# Changing a minibinder against a DinB-like protein

This site on a DinB-like domain-containing protein from Paenibacillaceae mixes greasy side chains with many lysines. A binder must bury the former while leaving the charges with water or a partner.

Target: MDDFNKYLSTTRENLLNEISFLNDDEFNRTFETSMWSIAQVCHHLLKTENLFRKAILFGIKQKILSKTERQPIEIVLDKSVKYQAPQISEPDSGPFQVSQIIQLLSESRIKLMDVLVKIEDKSIVEEIAVNHPRFGNLPLDQWIELLYLHEQRHTEQIKDLKALL

Starting binder, 64 residues: DDEEFRQEAARNFFAFLIEHGLDFGDEDDEDDEEDDEELLERMFERYLRWVRRHRRRGGRRLDV

Computed backbone of the complex, before any changes:
Amino acid sequence: MDDFNKYLSTTRENLLNEISFLNDDEFNRTFETSMWSIAQVCHHLLKTENLFRKAILFGIKQKILSKTERQPIEIVLDKSVKYQAPQISEPDSGPFQVSQIIQLLSESRIKLMDVLVKIEDKSIVEEIAVNHPRFGNLPLDQWIELLYLHEQRHTEQIKDLKALL
Amino acid sequence: DDEEFRQEAARNFFAFLIEHGLDFGDEDDEDDEEDDEELLERMFERYLRWVRRHRRRGGRRLDV
């Protein structure tokens, strides 16, 4: 659990470092119709965290014991691999304020940590799985890992967008 | 049988929600009453009823 907390905090700090000094115009700037703004990338991250929190909580409450194998989730960091965001996590069009998004991300993280603290026996995160549409039978520890790897991928996307400003 | 059915349904619930675009409402727009556990319970019961309906149609009585 301490390792999860460390990685979650580190990736969140990196994300916030990239957006904290943007003004709202830069934050919401769109470069092409098919591209998300920095604000939309952040909103997608917010919706994804809320979704993953619910999947983790559901797995804990239902105790979906499964014969688990670790899945190759680190492919999410590979920028050459395209995966379309599920409709449930598509961002709103905005506009958003930087301060608004930072506040929502903070509130979401508090709720996430409240769910993670309910994990009384750390071995259950390796024995419980919830199916993921991309990765199949995914153990709960990998749902947590995927959350911060996904945030890391999108932090790199934000850096790329900032280079276009 | 019912336990096995429920476990399989539970295992697939979130993949189904994600693939079919069912959301729990936007966290930004949700009312203050919404508890994740309460929402998940309601949505799972709806999902179970939908799966059971399709399971009963699974050919036994319709394949005369």
């Amino acid at each position: 659990m301490d390792d999860f907390n460390k990685y979650l905090s580190t990736t969140r700090e990196n994300l916030l470092n990239e957006i904290s000094f943007l003004n709202d115009d830069e934050f919401n700037r769109t470069f092409e119709t098919s591209m998300w703004s920095i604000a939309q990338v952040c909103h997608h991250l917010l919706k994804t965290e809320n979704l993953f929190r619910k999947a983790i909580l559901f797995g804990i409450k239902q105790k979906i014991l499964s014969k688990t194998e670790r899945q190759p989730i680190e492919i999410v960091l590979d920028k050459s691999v395209k995966y379309q965001a599920p409709q449930i996590s598509e961002p709103d069009s905005g506009p958003f304020q930087v301060s608004q998004i930072i506040q929502l991300l903070s509130e979401s993280r508090i709720k996430l940590m409240d769910v993670l603290v309910k994990i009384e026996d750390k071995s259950i995160v390796e024995e419980i799985a919830v199916n993921h549409p991309r990765f199949g039978n995914l153990p709960l520890d990998q749902w947590i890992e995927l959350l911060y790897l996904h945030e890391q991928r999108h932090t790199e996307q934000i850096k790329d967008l900032k280079a276009l400003l | 049988d019912d336990e096995e059915f429920r476990q399989e349904a539970a295992r697939n619930f979130f993949a189904f929600l994600i693939e079919h675009g069912l959301d729990f409402g936007d966290e930004d727009d949700e009312d203050d009453e919404e508890d994740d556990e309460e929402l998940l319970e309601r949505m799972f019961e709806r999902y179970l009823r939908w799966v059971r309906r399709h399971r009963r149609r699974g050919g036994r009585r319709l394949d005369v």

All structures and binding outcomes here are computed, not measured. Each trial changes the incumbent, the best binder so far. Residues are the binder's unless called the target's.

## Leu22Ala, Asp23Leu, Glu27Gln

In the loop between helices 1 and 2, Leu22 grazes target Ile88, Asp23 has no steady partner, and Glu27 salt-bridges target Lys54. Should I prioritize these changes?

Prediction: No particular reason; binding is about unchanged. Gln27 only brushes target Lys54, and Glu37 loses its bridge to target Lys61, so both bridges seem dispensable.

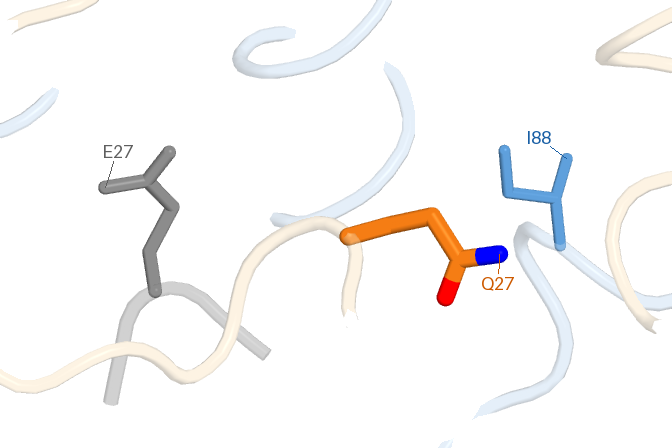
Glu27Gln near target Ile88, with the old binder laid onto the new pose (old side chain gray, new orange, target residues blue). These views use one predicted model apiece and draw its polar contacts as dashes; the text follows the consensus of the predictions, so the two can differ.

## Leu22Met, Asp26Glu, Asp36Gly

Leu22 grazes target Ile88 and Asp26 is unengaged, while Asp36, in helix 2, bridges target Arg53 and rests on target Lys54. Briefly: these changes and binding?

Prediction: They impair it. The loop contacts stay similar, but Gly36 holds nothing. The missing bridge and glycine's tendency to loosen helices are plausible causes.

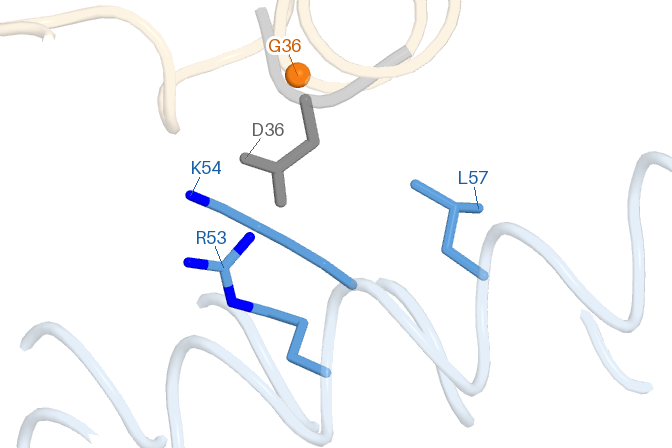
Asp36Gly beside target Arg53, Lys54 and Leu57.

## Ile18Phe, Glu19Arg

In helix 1, Ile18 nestles among target Leu51, Pro86, Ile88 and Pro133, and Glu19 touches that last proline. With only these differences, would binding remain the same?

Prediction: Yes, roughly. Phe18 also reaches target Phe52 and Trp143, but Arg19 disengages, and Phe14 and Ala15 each lose a contact. Gains and losses may cancel.

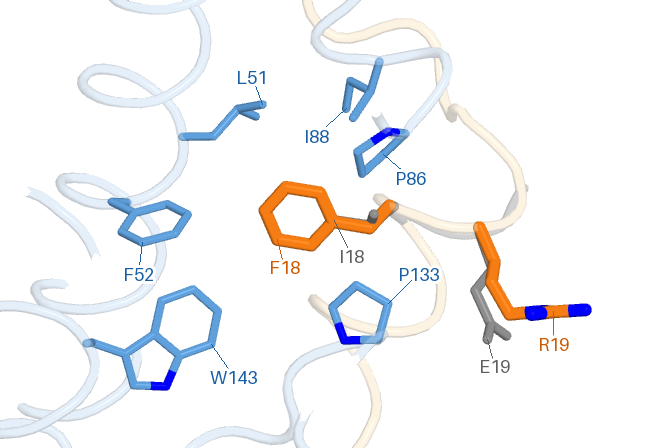
Ile18Phe and Glu19Arg with target Leu51, Phe52, Pro133 and Trp143.

## Ala10Ile, Ile18Phe

Ala10, in helix 1, lies against target Phe58 and Ile64; Ile18 occupies its hydrophobic pocket. Does this variant bind less well than the incumbent?

Prediction: Yes, less well. Ile10 adds target Gln62, and Phe18 again reaches deeper. Extra contacts don't explain a decline, though branched isoleucine may crowd position 10.

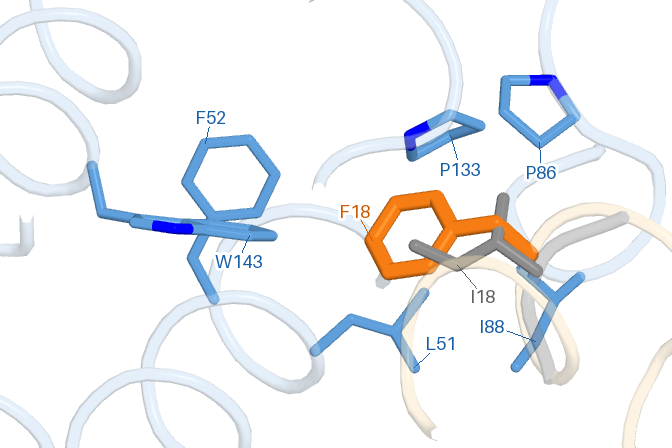
Ile18Phe among target Leu51, Phe52, Ile88 and Trp143.

## Phe24Val, Leu40Tyr, Phe44Val

Loop residue Phe24 has no steady partner. In helix 2, Leu40 covers target Lys54, Leu57 and Phe58, and Phe44 also meets that ring. Is this an upgrade?

Prediction: No, a large downgrade, with no reliable binding arrangement. Enlarging one side chain and shrinking another may spoil the fit around target Phe58.

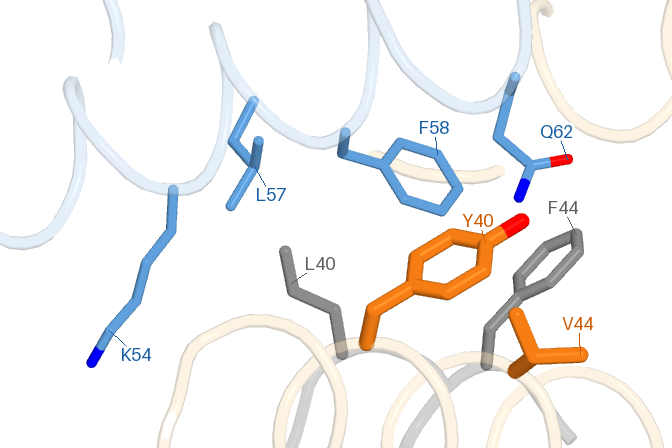
Leu40Tyr and Phe44Val, laid onto the earlier pose, near target Leu57 and Phe58.

## Arg6Tyr, Asp36Ser, Phe44Val

Arg6, in helix 1, skims target Gln62, Asp36 bridges target Arg53, and Phe44 leans on target Phe58. Should I prioritize these changes?

Prediction: No, deprioritize them; binding falls sharply and the pose is uncertain. Phe44Val recurs, which makes it a suspect, but losing Asp36's charge could also matter.

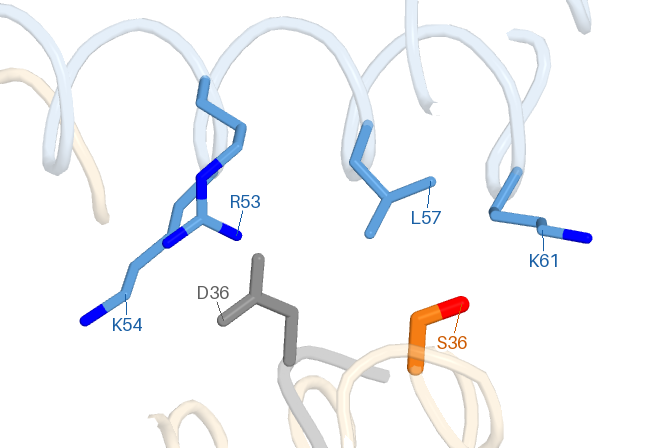
Asp36Ser near target Arg53, Lys54 and Leu57.

## Phe13Leu, Leu17Met

In helix 1, Phe13 contacts target Phe58, and Leu17 has no lasting contact. Briefly: this pair and binding?

Prediction: It improves it, and the variant becomes the incumbent. Leu13 keeps the contact with target Phe58, and Met17 just reaches target Ile88. Smaller or more flexible side chains may seat the helix better.

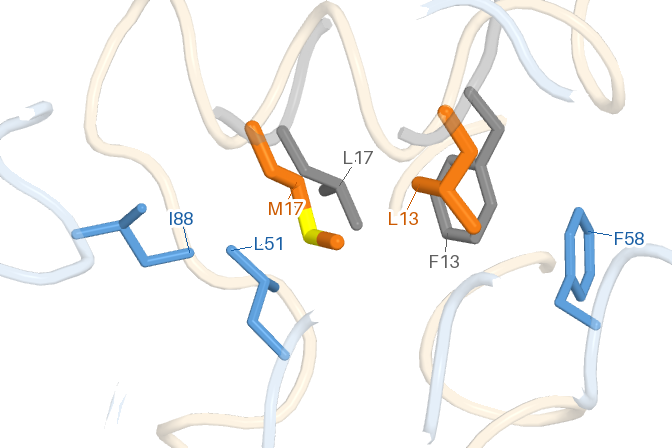
Phe13Leu and Leu17Met with target Leu51, Phe58 and Ile88.

## Ala10Phe, Ala15Leu

Ala10 faces target Phe58 and Ile64, and Ala15, also in helix 1, faces target Asn131, His132 and Pro133. With only these differences, would binding remain the same?

Prediction: No, it would drop steeply, leaving no trustworthy pose. The alanines probably allow a close approach that bulk at one or both positions blocks.

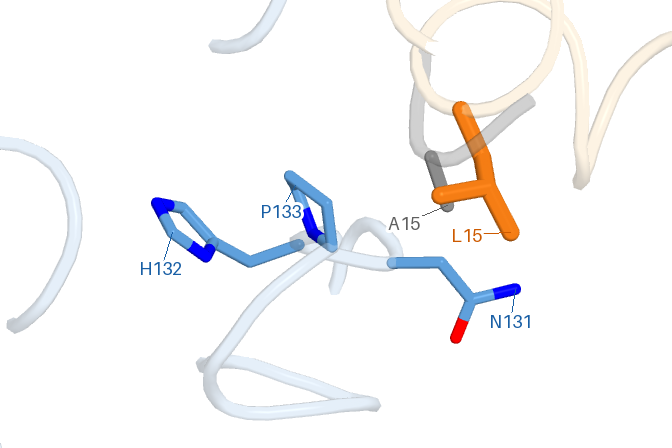
Ala15Leu against target Asn131, His132 and Pro133.

## Phe14Met, Ile18Phe

Phe14, in helix 1, spans target Leu51, Lys54, Ala55 and Phe58; Ile18 touches target Leu51, Pro86 and Pro133. Does this variant bind less well?

Prediction: Yes, less well. Phe18 adds target Ile88 and Trp143, but Met14 trades target Leu51 and Phe58 for Val130. A flat ring probably fills position 14 better.

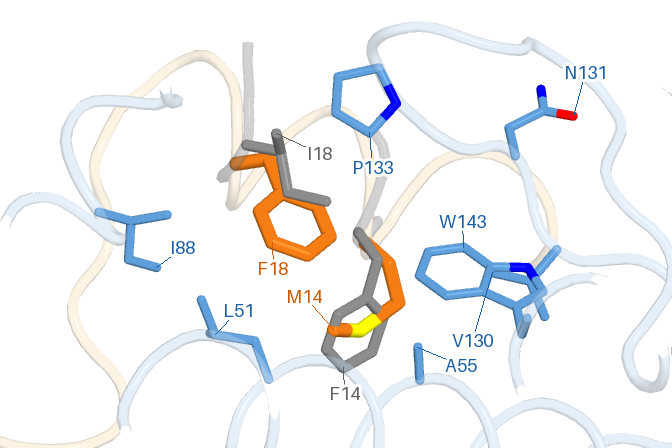
Phe14Met and Ile18Phe with target Leu51, Ala55, Val130 and Trp143.

## Arg11Glu, Ile18Lys

Arg11, in helix 1, rests on target Ile64 and makes a backbone hydrogen bond with target Asn131. Ile18 sits in its pocket. Is this an upgrade?

Prediction: No, a severe downgrade, without a credible pose. Burying lysine's charge among nonpolar residues is likely costly, though the charge reversal at 11 may contribute.

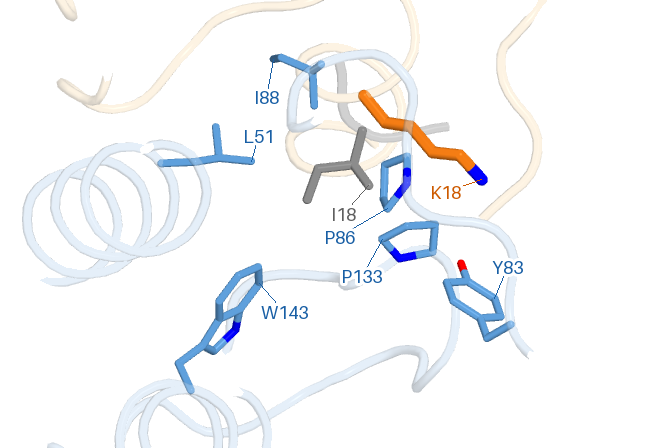
Ile18Lys, laid onto the earlier pose, among target Leu51, Pro86, Ile88 and Pro133.

## Asp26Tyr, Asp31Ser

Neither loop aspartate contacts the target steadily. Should I prioritize these changes?

Prediction: Yes, prioritize them; binding rises, and both are carried forward. Ser31 stays unengaged, while Tyr26 settles on target Leu51, Lys54 and Ile88. Its ring likely helps by covering greasy surface, including the lysine's hydrocarbon stem.

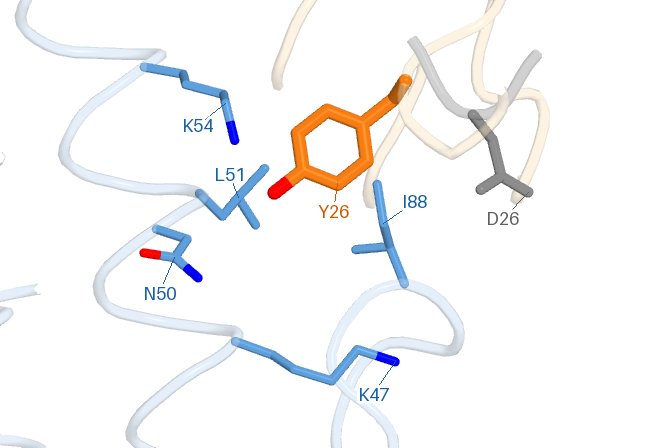
Asp26Tyr beside target Leu51, Lys54 and Ile88.

## Asn12Leu, Ile18Phe, Asp28Glu

Asn12, in helix 1, hydrogen-bonds to target Asn131, Ile18 fills its pocket, and loop residue Asp28 is unengaged. Briefly: these changes and binding?

Prediction: They impair it. Leu12 touches target Asn131 but cannot replace the hydrogen bond, a likely cost. Phe18 gains target Ile88 as Met17 loses it.

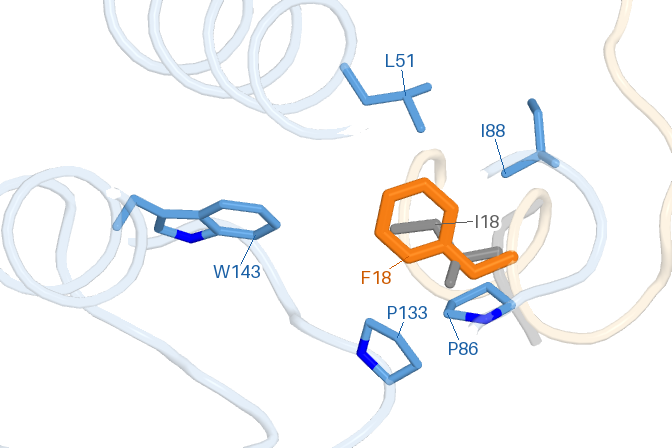
Ile18Phe with target Leu51, Pro86, Ile88 and Pro133.

## Gly21Pro, Glu27Thr, Asp35Ser

In the loop, Gly21 skims target Gln87, Glu27 brushes target Lys47 and Ile88, and Asp35 has no steady partner. With only these differences, would binding remain the same?

Prediction: No, it would increase, making this the incumbent. Thr27's backbone hydrogen-bonds to target Lys54, Asp28 bonds to target Asn50, and Asp29 bridges target Arg53 and Lys54. The loop may be better organized, perhaps stiffened by proline, but no change is isolated.

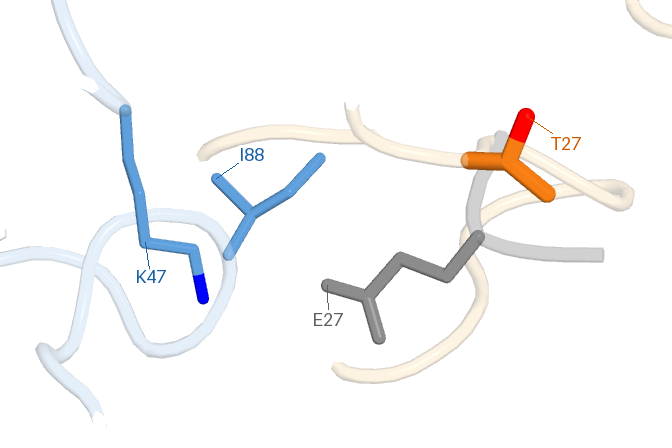
Glu27Thr near target Lys47 and Ile88.

## Asn12Leu, Ile18Phe

Asn12 still hydrogen-bonds to target Asn131, and Ile18 touches target Leu51, Pro86 and Pro133. Does this variant bind less well than the new incumbent?

Prediction: Yes, far less well. The hydrogen bond goes, and although Phe18 adds target Ile88 and Trp143, Ala15 and Glu19 leave target Pro133. Helix 1 may lose its grip on this edge.

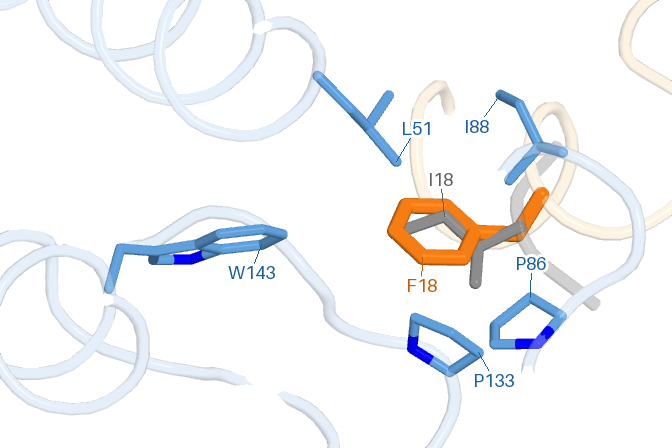
Ile18Phe among target Leu51, Ile88, Pro133 and Trp143.

## Glu37Asp, Leu40Tyr

In helix 2, Glu37 touches target Leu57 and bridges target Lys118; Leu40 covers target Lys54, Leu57 and Phe58. Is this an upgrade?

Prediction: No, a large downgrade. The shorter Asp37 bridges target Lys61 instead, Tyr40 leaves target Lys54 and Leu57, and Ala10 loses target Phe58 and Ile64. Tyrosine's bulk may displace the binder.

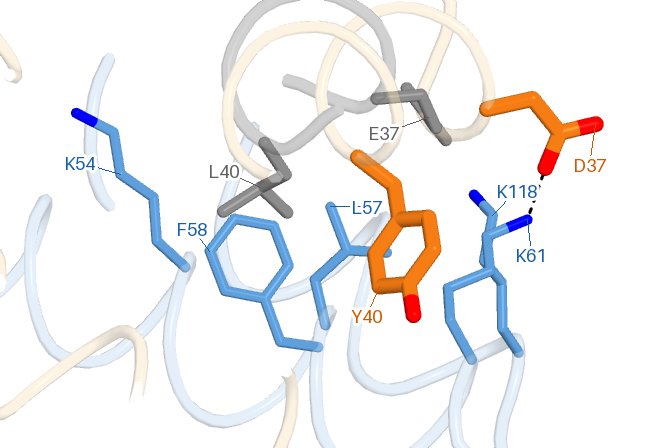
Leu40Tyr and Glu37Asp with target Leu57, Phe58, Lys61 and Lys118.

## Met17Leu, Ile18Phe

Met17 lies on target Ile88, beside Ile18 in its pocket. Should I prioritize these changes?

Prediction: No particular reason; binding barely shifts. Leu17 keeps its partner, and Phe18 gains contacts, including backbone hydrogen bonds with target Gln87 and Ile88. Ala15 and Glu19 again leave target Pro133, perhaps offsetting this.

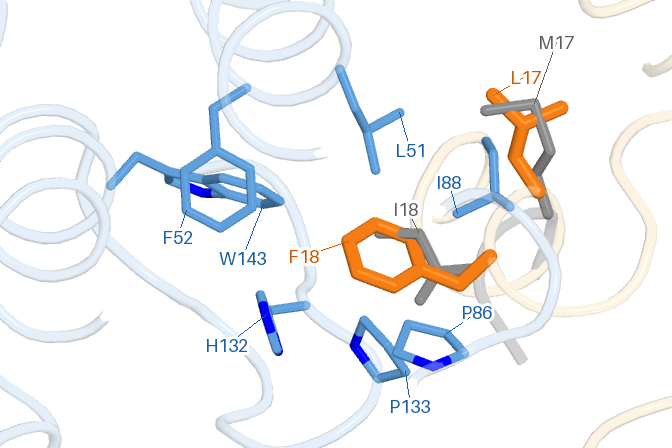
Ile18Phe and Met17Leu with target Leu51, Ile88, His132 and Trp143.

## What this target wants

The best design carries Phe13Leu, Leu17Met, Gly21Pro, Asp26Tyr, Glu27Thr, Asp31Ser and Asp35Ser. It has a confidently modelled interface and is predicted to bind far better than the start.

Final binder: DDEEFRQEAARNLFAFMIEHPLDFGYTDDESDEESDEELLERMFERYLRWVRRHRRRGGRRLDV

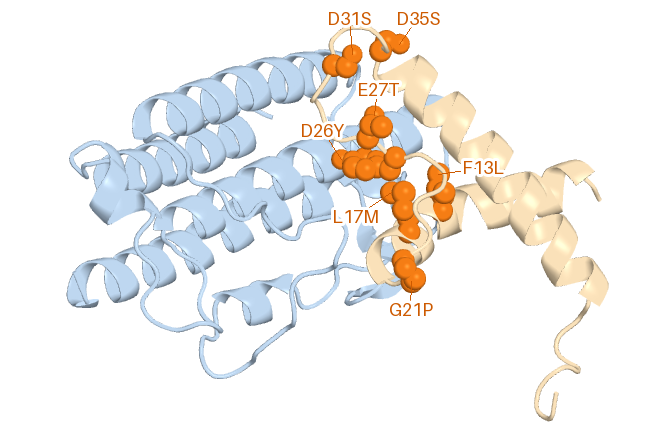
The final complex, target pale blue and binder pale orange, with changed side chains as orange spheres.

The predictions favor a snug hydrophobic core: Leu13, Phe14, Leu40 and Phe44 around target Phe58, with Met17, Ile18 and Tyr26 over the patch formed by target Leu51, Ile88 and Pro133. They favor small alanines at 10 and 15 and a hydrogen-bonding Asn12. At the rim, acidic Asp29, Asp36 and Glu37 meet the target's lysines and arginine, and Thr27's backbone holds target Lys54.

They argue against bulk at 10, 15 or 40, shrinking Phe44, charge at 18, and removing Phe14's ring or Asp36's acid, though each was tested only alongside other changes. Phenylalanine at 18 always adds contacts, yet no variant carrying it is predicted to bind better than its incumbent.